# A nanobody against a Pseudoalteromonas adhesin domain

The binder covered a surface of an adhesin domain-containing protein from Pseudoalteromonas where glycine- and valine-rich loops lie beside strands bearing acidic side chains. All structures and changes in binding described here came from computation, not experiment.

Target sequence: MKKVALVLALSAAAMTAQAEESKTITASFPSNSLAELEVDIAVGKIDLQTYNGDTIEVEILVEPKESDSWFGKPDVSEATLNSNTSGDKLSLEINSDDYELSWQVKVPVNLALDVEVGVGKIDIQDLNNSADLEVGVGKIKIETTTTDFKKVSLDSGVGKTAMSGFGNVETSEKSMVGSTTDYRGQGQYSIDAEVGVGNIRLRRD

Starting nanobody: QVQLVESGGGLVQPGRSLRLSCAASGYKHPLYYAAWYRQAPGKQRELVASIITDDSTNYADSVKGRFTISRDNGKNTVYLQMNSLKPEDTAVYYCNVLSSRYWGQGTQVTVSS

Folding the sequences together gives this model.
């Protein structure tokens, strides 16, 4: 009798190793006491738009990372959104680096942004505040209707940087393979965007 | 907080070899991009070598064939093997992780007879 139960237990353990599905996480955070949103993504993308409102609205599609391994694909049902408030800053991340993430975020215009992606991309529509943006490998795309900025610094270790719709932009080759774009204007907000490998584009509509 | 610490510099005779190491602590991503720069007195900082996620490398023309960049993502460490050293290689060598954001304090390499 015990030998049959042991065989079934081994079969059940083998069955739990093969989940390949997706999970959607949604969340909403009041923003009335906040001045900054921080997001950290290991692998994936964030599509962020600003709006006139008083909540941060988040939708995250969680998928397993691409892998050639027949074992150890992460179980997306275990993904959870970690949030932490420190002073006036809300910090958001998923509890593991083992996923590929697609974030859709609506953020009130009064919040500054601090977004970090290891591998993937940052896409910001209608940036209207300061931003500190970082991608290890991939790209940063920023669109804005803001008429001017105080300072913009775009820096790519290997790749290109560009800023369009503004006058007196300085773009330079950095050490043969990289690029910097620097701008100083009469606006209120500052942008600092950096990519290790890849491209950065800022465009005024 | 991210800290980059270079080591392995020193005084060597022309034609000799050195190996530089840079340990990245507190950096929460793999070293998808890592680089070595150098700065000689009175000169601008210049790229020496870089390595990216697929192990593709880039080298300054002045060091090609003599220097090799490598990394160990298990230790978050990047290396520079410097062979056939010349007096023109004399500089402070800096490691860099992610473009211009994180830098070490530098290690001196002096090549002199």
């Amino acid at each position: 009798m015990k030998k049959v139960a042991l065989v079934l237990a081994l079969s059940a353990a083998a069955m739990t190793a093969q989940a390949e599905e997706s999970k959607t996480i949604t969340a909403s955070f009041p923003s009335n006491s906040l001045a900054e949103l921080e997001v950290d993504i290991a692998v994936g993308k964030i599509d962020l738009q600003t709006y006139n409102g008083d909540t941060i609205e988040v939708e995250i599609l969680v998928e397993p990372k691409e892998s050639d391994s027949w074992f150890g694909k992460p179980d997306v049902s275990e993904a959870t959104l970690n949030s932490n408030t420190s002073g006036d800053k809300l910090s958001l991340e998923i509890n593991s680096d083992d996923y590929e993430l697609s974030w859709q975020v609506k953020v009130p215009v009064n919040l500054a942004l601090d977004v970090e992606v290891g591998v993937g991309k940052i896409d910001i529509q209608d940036l209207n505040n300061s931003a500190d943006l970082e991608v290890g490998v991939g790209k940063i795309k920023i669109e804005t209707t803001t008429t001017d900025f105080k300072k913009v610094s775009l820096d790519s270790g290997v790749g290109k940087t560009a800023m369009s719709g503004f006058g007196n932009v300085e773009t330079s080759e950095k050490s043969m393979v990289g690029s910097t774009t620097d701008y100083r204007g009469q606006g209120q907000y500052s942008i600092d965007a950096e990519v290790g490998v890849g491209n950065i584009r800022l465009r005024r509509d | 907080q991210v800290q980059l610490v270079e080591s392995g510099g020193g005084l060597v005779q022309p034609g000799r070899s050195l190996r530089l190491s840079c340990a990245a602590s507190g950096y929460k991503h793999p070293l998808y991009y890592a680089a070595w720069y150098r700065q000689a007195p009175g000169k601008q900082r210049e790229l020496v070598a870089s390595i990216i996620t697929d192990d593709s490398t880039n080298y300054a023309d002045s060091v090609k064939g003599r220097f090799t960049i490598s990394r160990d993502n298990g230790k978050n460490t990047v290396y520079l093997q410097m062979n056939s050293l010349k007096p023109e290689d004399t500089a402070v060598y800096y490691c860099n992780v992610l473009s211009s954001r994180y830098w070490g304090q530098g290690t001196q390499v002096t090549v002199s007879s």

Residues are numbered sequentially along each chain, not by an antibody scheme. The starting design served as the first lead, and each candidate was built from and compared with the current lead.

## CDR3 and the glycine–valine loops

The first candidate changed D to E at position 54, in CDR2, and S to P at position 99, in CDR3. D54 had no lasting contact, and S99 only grazed target D155, E194, V195 and G196. Predicted binding was weaker. The candidate could not be placed reliably on the target, leaving the cause unclear.

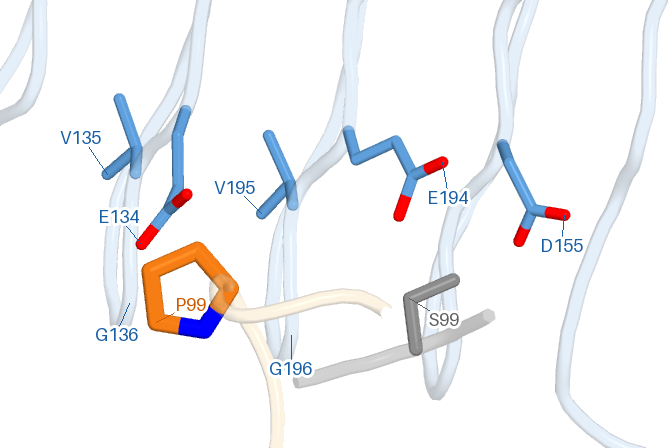
S to P at position 99, overlaid on the earlier pose near target E134 and E194, with the old side chain gray, the new one orange and target residues blue. These views use one predicted model apiece and draw its polar contacts as dashes; a bond that most other predictions lack is treated as absent in the text.

The next candidate changed Y to W at position 33, in CDR1, and T to M at position 53, in CDR2. Y33 had rested against target G196 and V197, while T53 had no regular partner. The modelled interaction got weaker. No dependable pose emerged; tryptophan may have been too bulky for that loop.

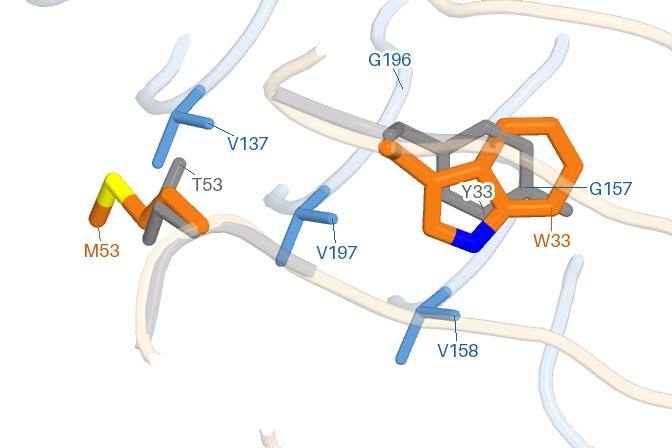
Y to W at position 33 and T to M at position 53, overlaid near target G196 and V197.

Y to S at position 33 was then paired with Q in place of S at position 99, replacing the same ring and the lightly engaged serine. The result was a large predicted loss, with an uncertain placement. Glycine leaves backbone exposed for a flat ring to cover, which serine probably could not do.

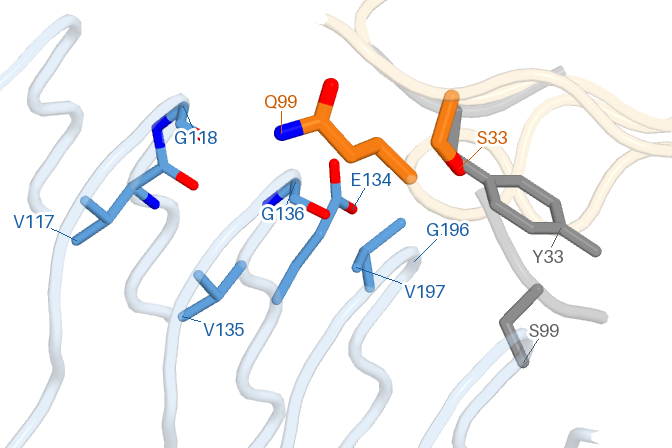
S to Q at position 99 and Y to S at position 33, overlaid near target E134, G196 and V197.

## CDR1 near target V119 and D40

Another candidate changed Y to K at position 32, in CDR1, and Y to M at position 59, in CDR2. Y32 had covered target G118 and V119; Y59 made no sustained contact. Predicted affinity decreased sharply, and no binding mode was established. A charged, flexible lysine was plausibly a poor substitute on this nonpolar patch.

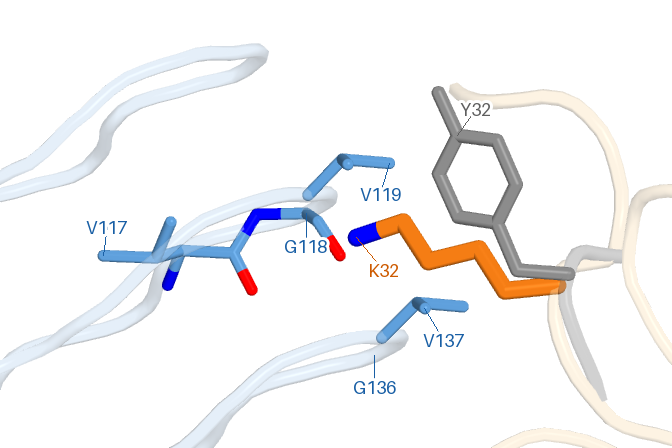
Y to K at position 32, overlaid near target G118 and V119.

Two CDR1 changes followed, Y to N at position 27 and K to D at position 28. Y27 had no stable contact, whereas K28 formed a salt bridge with target D40. The pair was expected to reduce affinity greatly. The pose was unresolved, but the charge reversal could have turned attraction into repulsion.

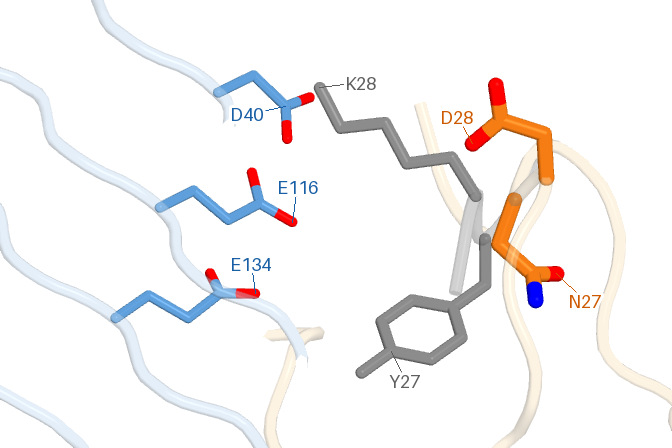
K to D at position 28 and Y to N at position 27, overlaid near target D40 and E116.

## CDR2, CDR3 and the acidic strands

One candidate combined I to T at position 52, T to I at position 53, S to P at position 99 and R to K at position 101. I52 had touched target V197, while T53 and S99 contributed little contact. R101 had formed salt bridges with target D132 and E134 and a backbone hydrogen bond to E194.

Predicted binding was much stronger, and all four changes entered the new lead. T52 met target V137, I53 remained unengaged, P99 lay against E116, V117, G118 and E134, and K101 paired with D114 and E116. CDR3 appeared to have settled differently across the strands. The same proline had featured in the first candidate's predicted loss, so its value may depend on the accompanying changes.

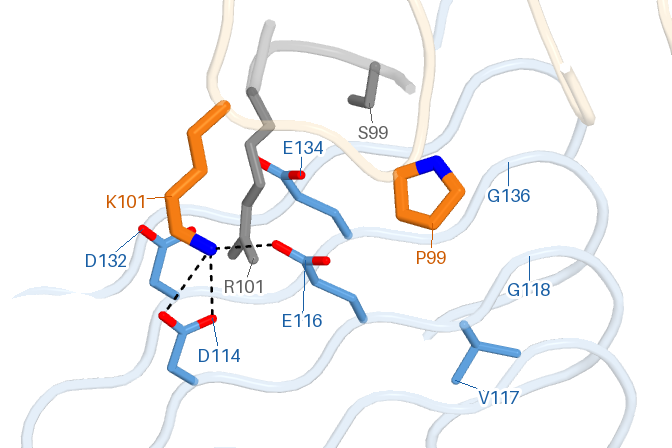
S to P at position 99 and R to K at position 101, with the old binder overlaid on the new pose near target D114, E116 and E134.

The following candidate changed S to P at position 100 and K to N at position 101. S100 had made a backbone hydrogen bond to target E134, and K101 held its two salt bridges. Predicted affinity increased, making this the current lead.

P100 leaned against target E116, while N101 took over the backbone bond to E134 and hydrogen-bonded to E194. Binder L98 gained contact with target E134 and V135, although binder H29 lost a hydrogen bond to target D97. Adjacent prolines may have stiffened CDR3 in a shape that outweighed the lost salt bridges.

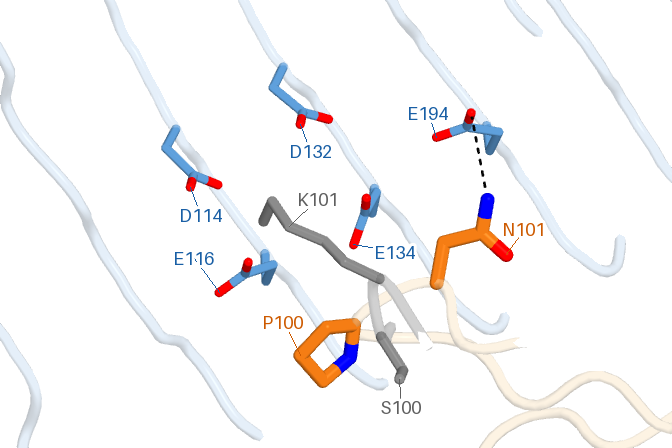
K to N at position 101 and S to P at position 100, near target E116, E134 and E194.

Next came Y to A at position 33 and N to I at position 101. Y33 now spanned target G136, G196 and V197, and N101 bonded to E134 and E194. The modelled interaction became far weaker, without a trustworthy pose. Losing the ring, placing a nonpolar side chain beside glutamates, or both could have been responsible.

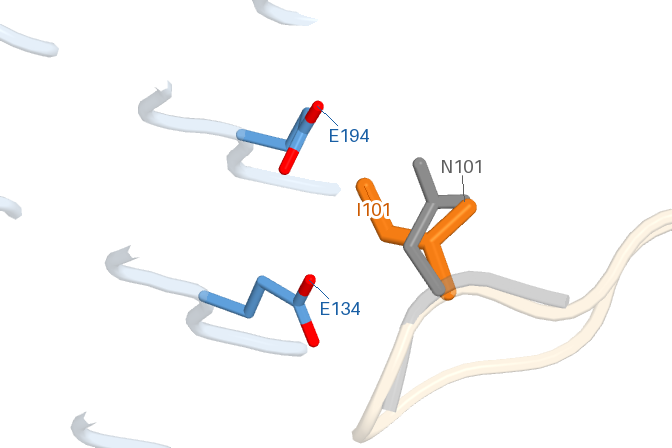
N to I at position 101, overlaid near target E134 and E194.

## The central patch around target V135 and G196

Y to R at position 33 was combined with L to I at position 98. Y33 had covered its glycine–valine patch, and L98 had nestled against target E134, V135, E194 and V195. A large predicted loss followed, and the complex was poorly defined. Arginine may have suited the uncharged patch badly, and isoleucine's branch near the backbone could have disturbed the fit.

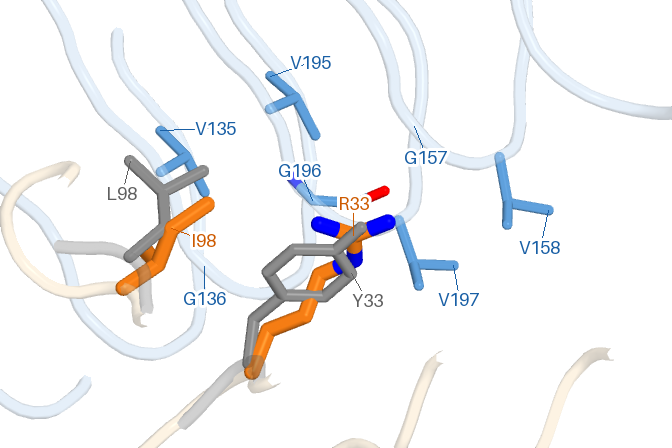
L to I at position 98 and Y to R at position 33, overlaid near target V135, G196 and V197.

A broader candidate changed P to L at position 30, S to T at position 50, L to I at position 98 and N to D at position 101. P30 and S50 had only brushed target D97 and V158, respectively, while L98 and N101 both engaged E134 and E194. Predicted binding was much weaker. The placement was uncertain, though aspartate beside two glutamates was a plausible liability.

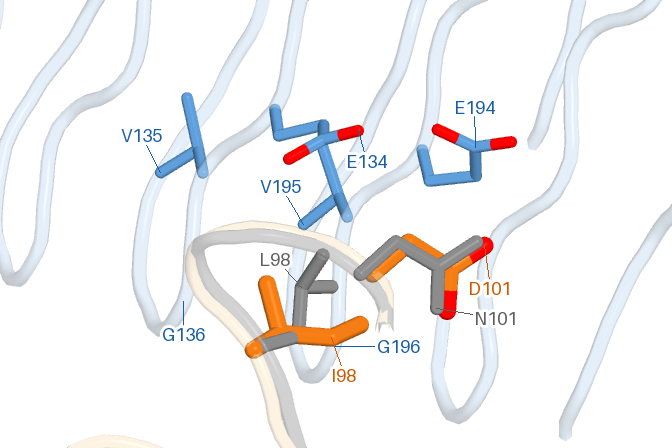
L to I at position 98 and N to D at position 101, overlaid near target E134, V135 and E194.

Another changed Y to K at position 32, L to I at position 98, P to R at position 99 and P to V at position 100. Y32 had covered target A42, G118 and V119, and the three CDR3 residues had spanned the strands from E116 to V195. Predicted affinity fell steeply, with no reliable pose. Arginine's opposite charge to the target evidently did not offset replacing so much close-fitting surface.

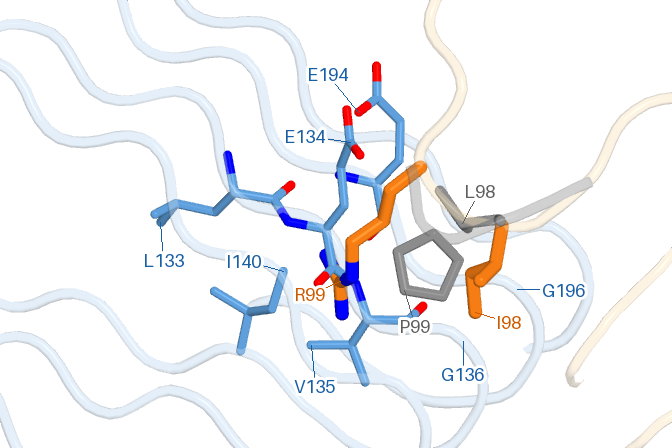
P to R at position 99 and L to I at position 98, overlaid near target E134, V135 and E194.

## CDR2 beside target V137, V158 and V197

T to I at position 52 was tested with P to N at position 100. T52 had contacted target V137 and V197, and P100 had touched E116. These changes were expected to reduce affinity substantially. I52 kept both valine contacts and N100 added a hydrogen bond to target E116, but binder L98 lost target V135. A looser CDR3 may have cost more than the new bond supplied.

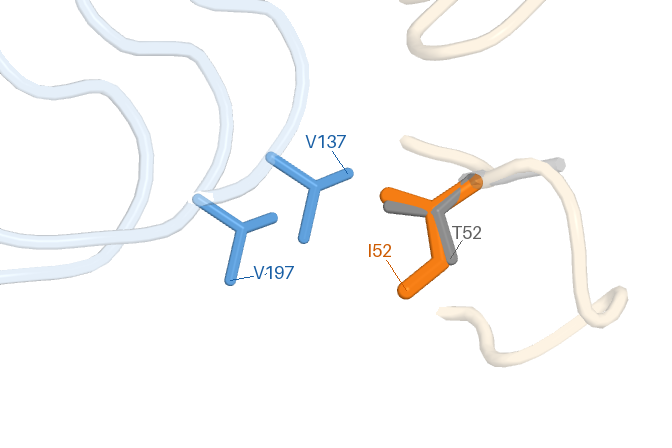
T to I at position 52, near target V137 and V197.

The next pair was Y to D at position 33 and T to S at position 52, residues that shared target V197. The modelled interaction weakened greatly, and no pose could be trusted. Both changes removed nonpolar surface, and aspartate probably faced repulsion from the acidic target.

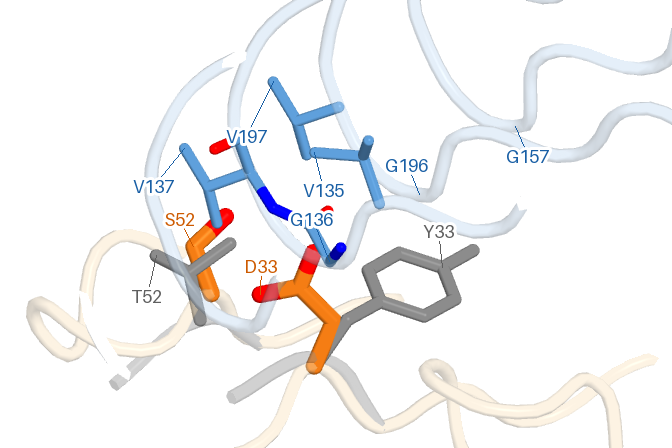
Y to D at position 33 and T to S at position 52, overlaid near target V137, G196 and V197.

S to G at position 50 accompanied N to D at position 101. S50 had skimmed target V158, and N101 had hydrogen-bonded to E134 and E194. The predicted loss was large and the binding mode undetermined. Unlike asparagine, a charged aspartate side chain cannot donate a hydrogen bond to glutamate, which may explain the result.

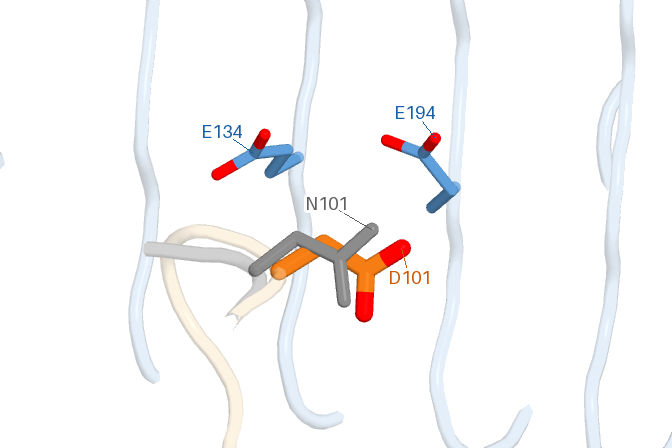
N to D at position 101, overlaid near target E134 and E194.

## CDR1 and CDR3 across the site

A further candidate changed P to Q at position 30, which lightly touched target D97, and N to Y at position 101, beside E134 and E194. Predicted binding was far weaker. Q30 hydrogen-bonded to target D97 and D98, and Y101 to E116 and E194, but binder T52 lost target V197 and binder P100 lost E116. The new bonds may have come at the expense of fit elsewhere.

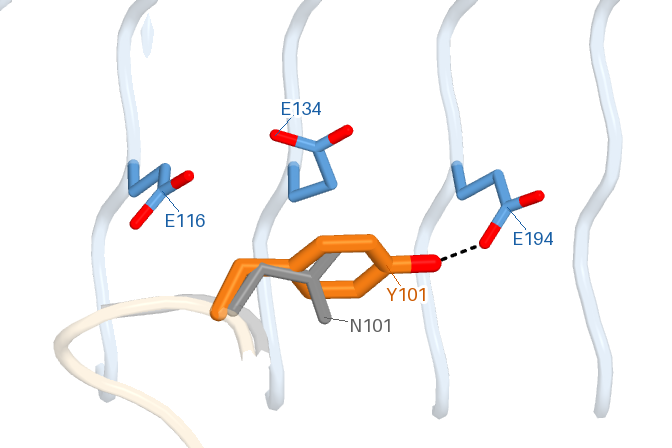
N to Y at position 101, with the old binder overlaid on the new pose near target E116, E134 and E194.

Y to D at position 32 was joined by L to F at position 98, P to K at position 99 and P to Q at position 100. The old residues had covered target G118, V119, V135 and the neighboring glutamates. Predicted affinity decreased markedly, with placement in doubt. Removing the ring and both prolines probably sacrificed packing and rigidity together.

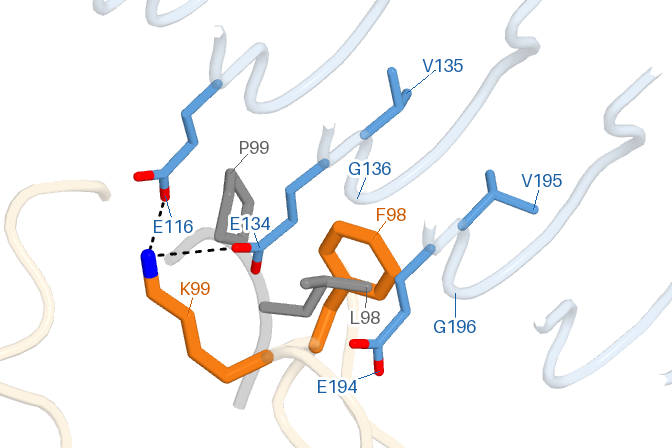
L to F at position 98 and P to K at position 99, near target E116, E134 and V135.

Another set comprised S to D at position 50, T to R at position 52, L to D at position 98 and N to G at position 101. S50, T52 and L98 had all bordered target valines, and N101 had bonded to E134 and E194. The modelled interaction got much weaker and yielded no credible pose. Charges against the valines were a likely cause.

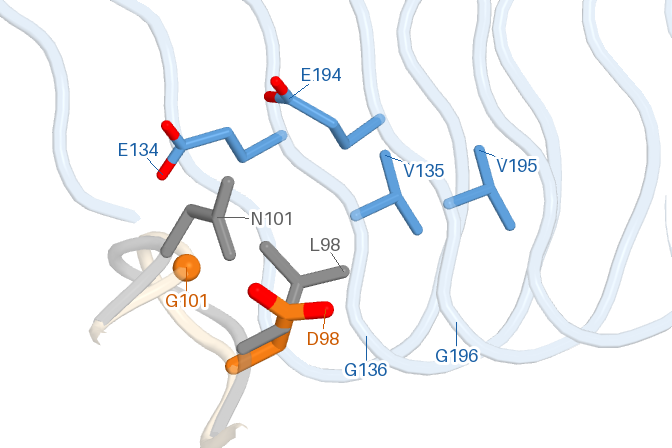
L to D at position 98 and N to G at position 101, overlaid near target E134, V135 and E194.

Y to F at position 32 was paired with N to K at position 101. Y32 had lain over target A42, G118 and V119, and N101 had engaged E134 and E194. The result was a predicted gain, and both changes were kept.

F32 retained the same contacts, suggesting that the hydroxyl was dispensable. K101 kept the backbone bond to target E134 and formed a salt bridge with E194, unlike the earlier lysine that had reached D114 and E116. Binder H29 touched target D40 and regained its bond to D97. Lysine may have fitted differently beside two prolines, although neither change was tested alone.

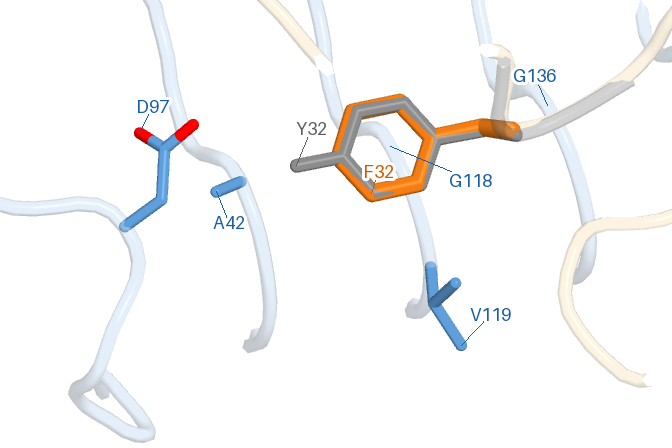
Y to F at position 32, near target A42, G118 and V119.

## The resulting interface

That candidate was the best overall, with a confidently modelled interface and much stronger predicted binding than the start. It differed from the start by F32, T52, I53, P99, P100 and K101.

Final nanobody: QVQLVESGGGLVQPGRSLRLSCAASGYKHPLFYAAWYRQAPGKQRELVASITIDDSTNYADSVKGRFTISRDNGKNTVYLQMNSLKPEDTAVYYCNVLPPKYWGQGTQVTVSS

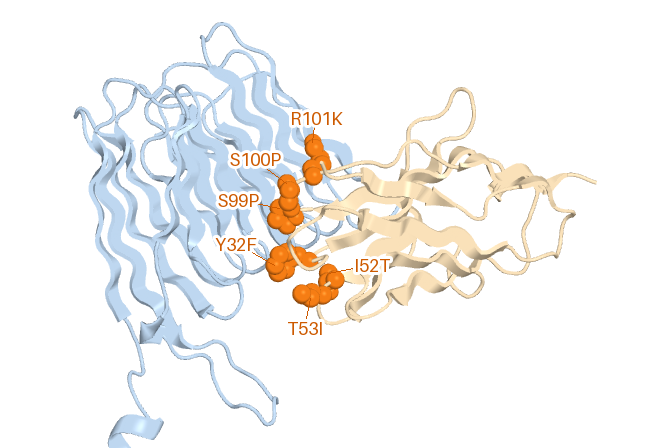
The whole final complex, with the target pale blue, the binder pale orange and side chains differing from the start as orange spheres.

Because every candidate carried several changes, individual preferences remain inferences. The predictions favored flat aromatic rings over the target's glycine–valine loops: binder F32 on G118 and V119, and binder Y33 on G136, G196 and V197. At the edges, binder T52 met target V137 and V197, binder N58 met V158, and binder H29 hydrogen-bonded to D40 and D97.

Across the acidic strands, they favored leucine at binder position 98 against target V135 and V195, prolines at positions 99 and 100, and a hydrogen-bond donor at position 101, preferably a lysine reaching target E194. They disfavored added acidic residues, charges on the nonpolar patches, replacement of Y33 or L98, and new hydrogen bonds gained at the cost of close packing.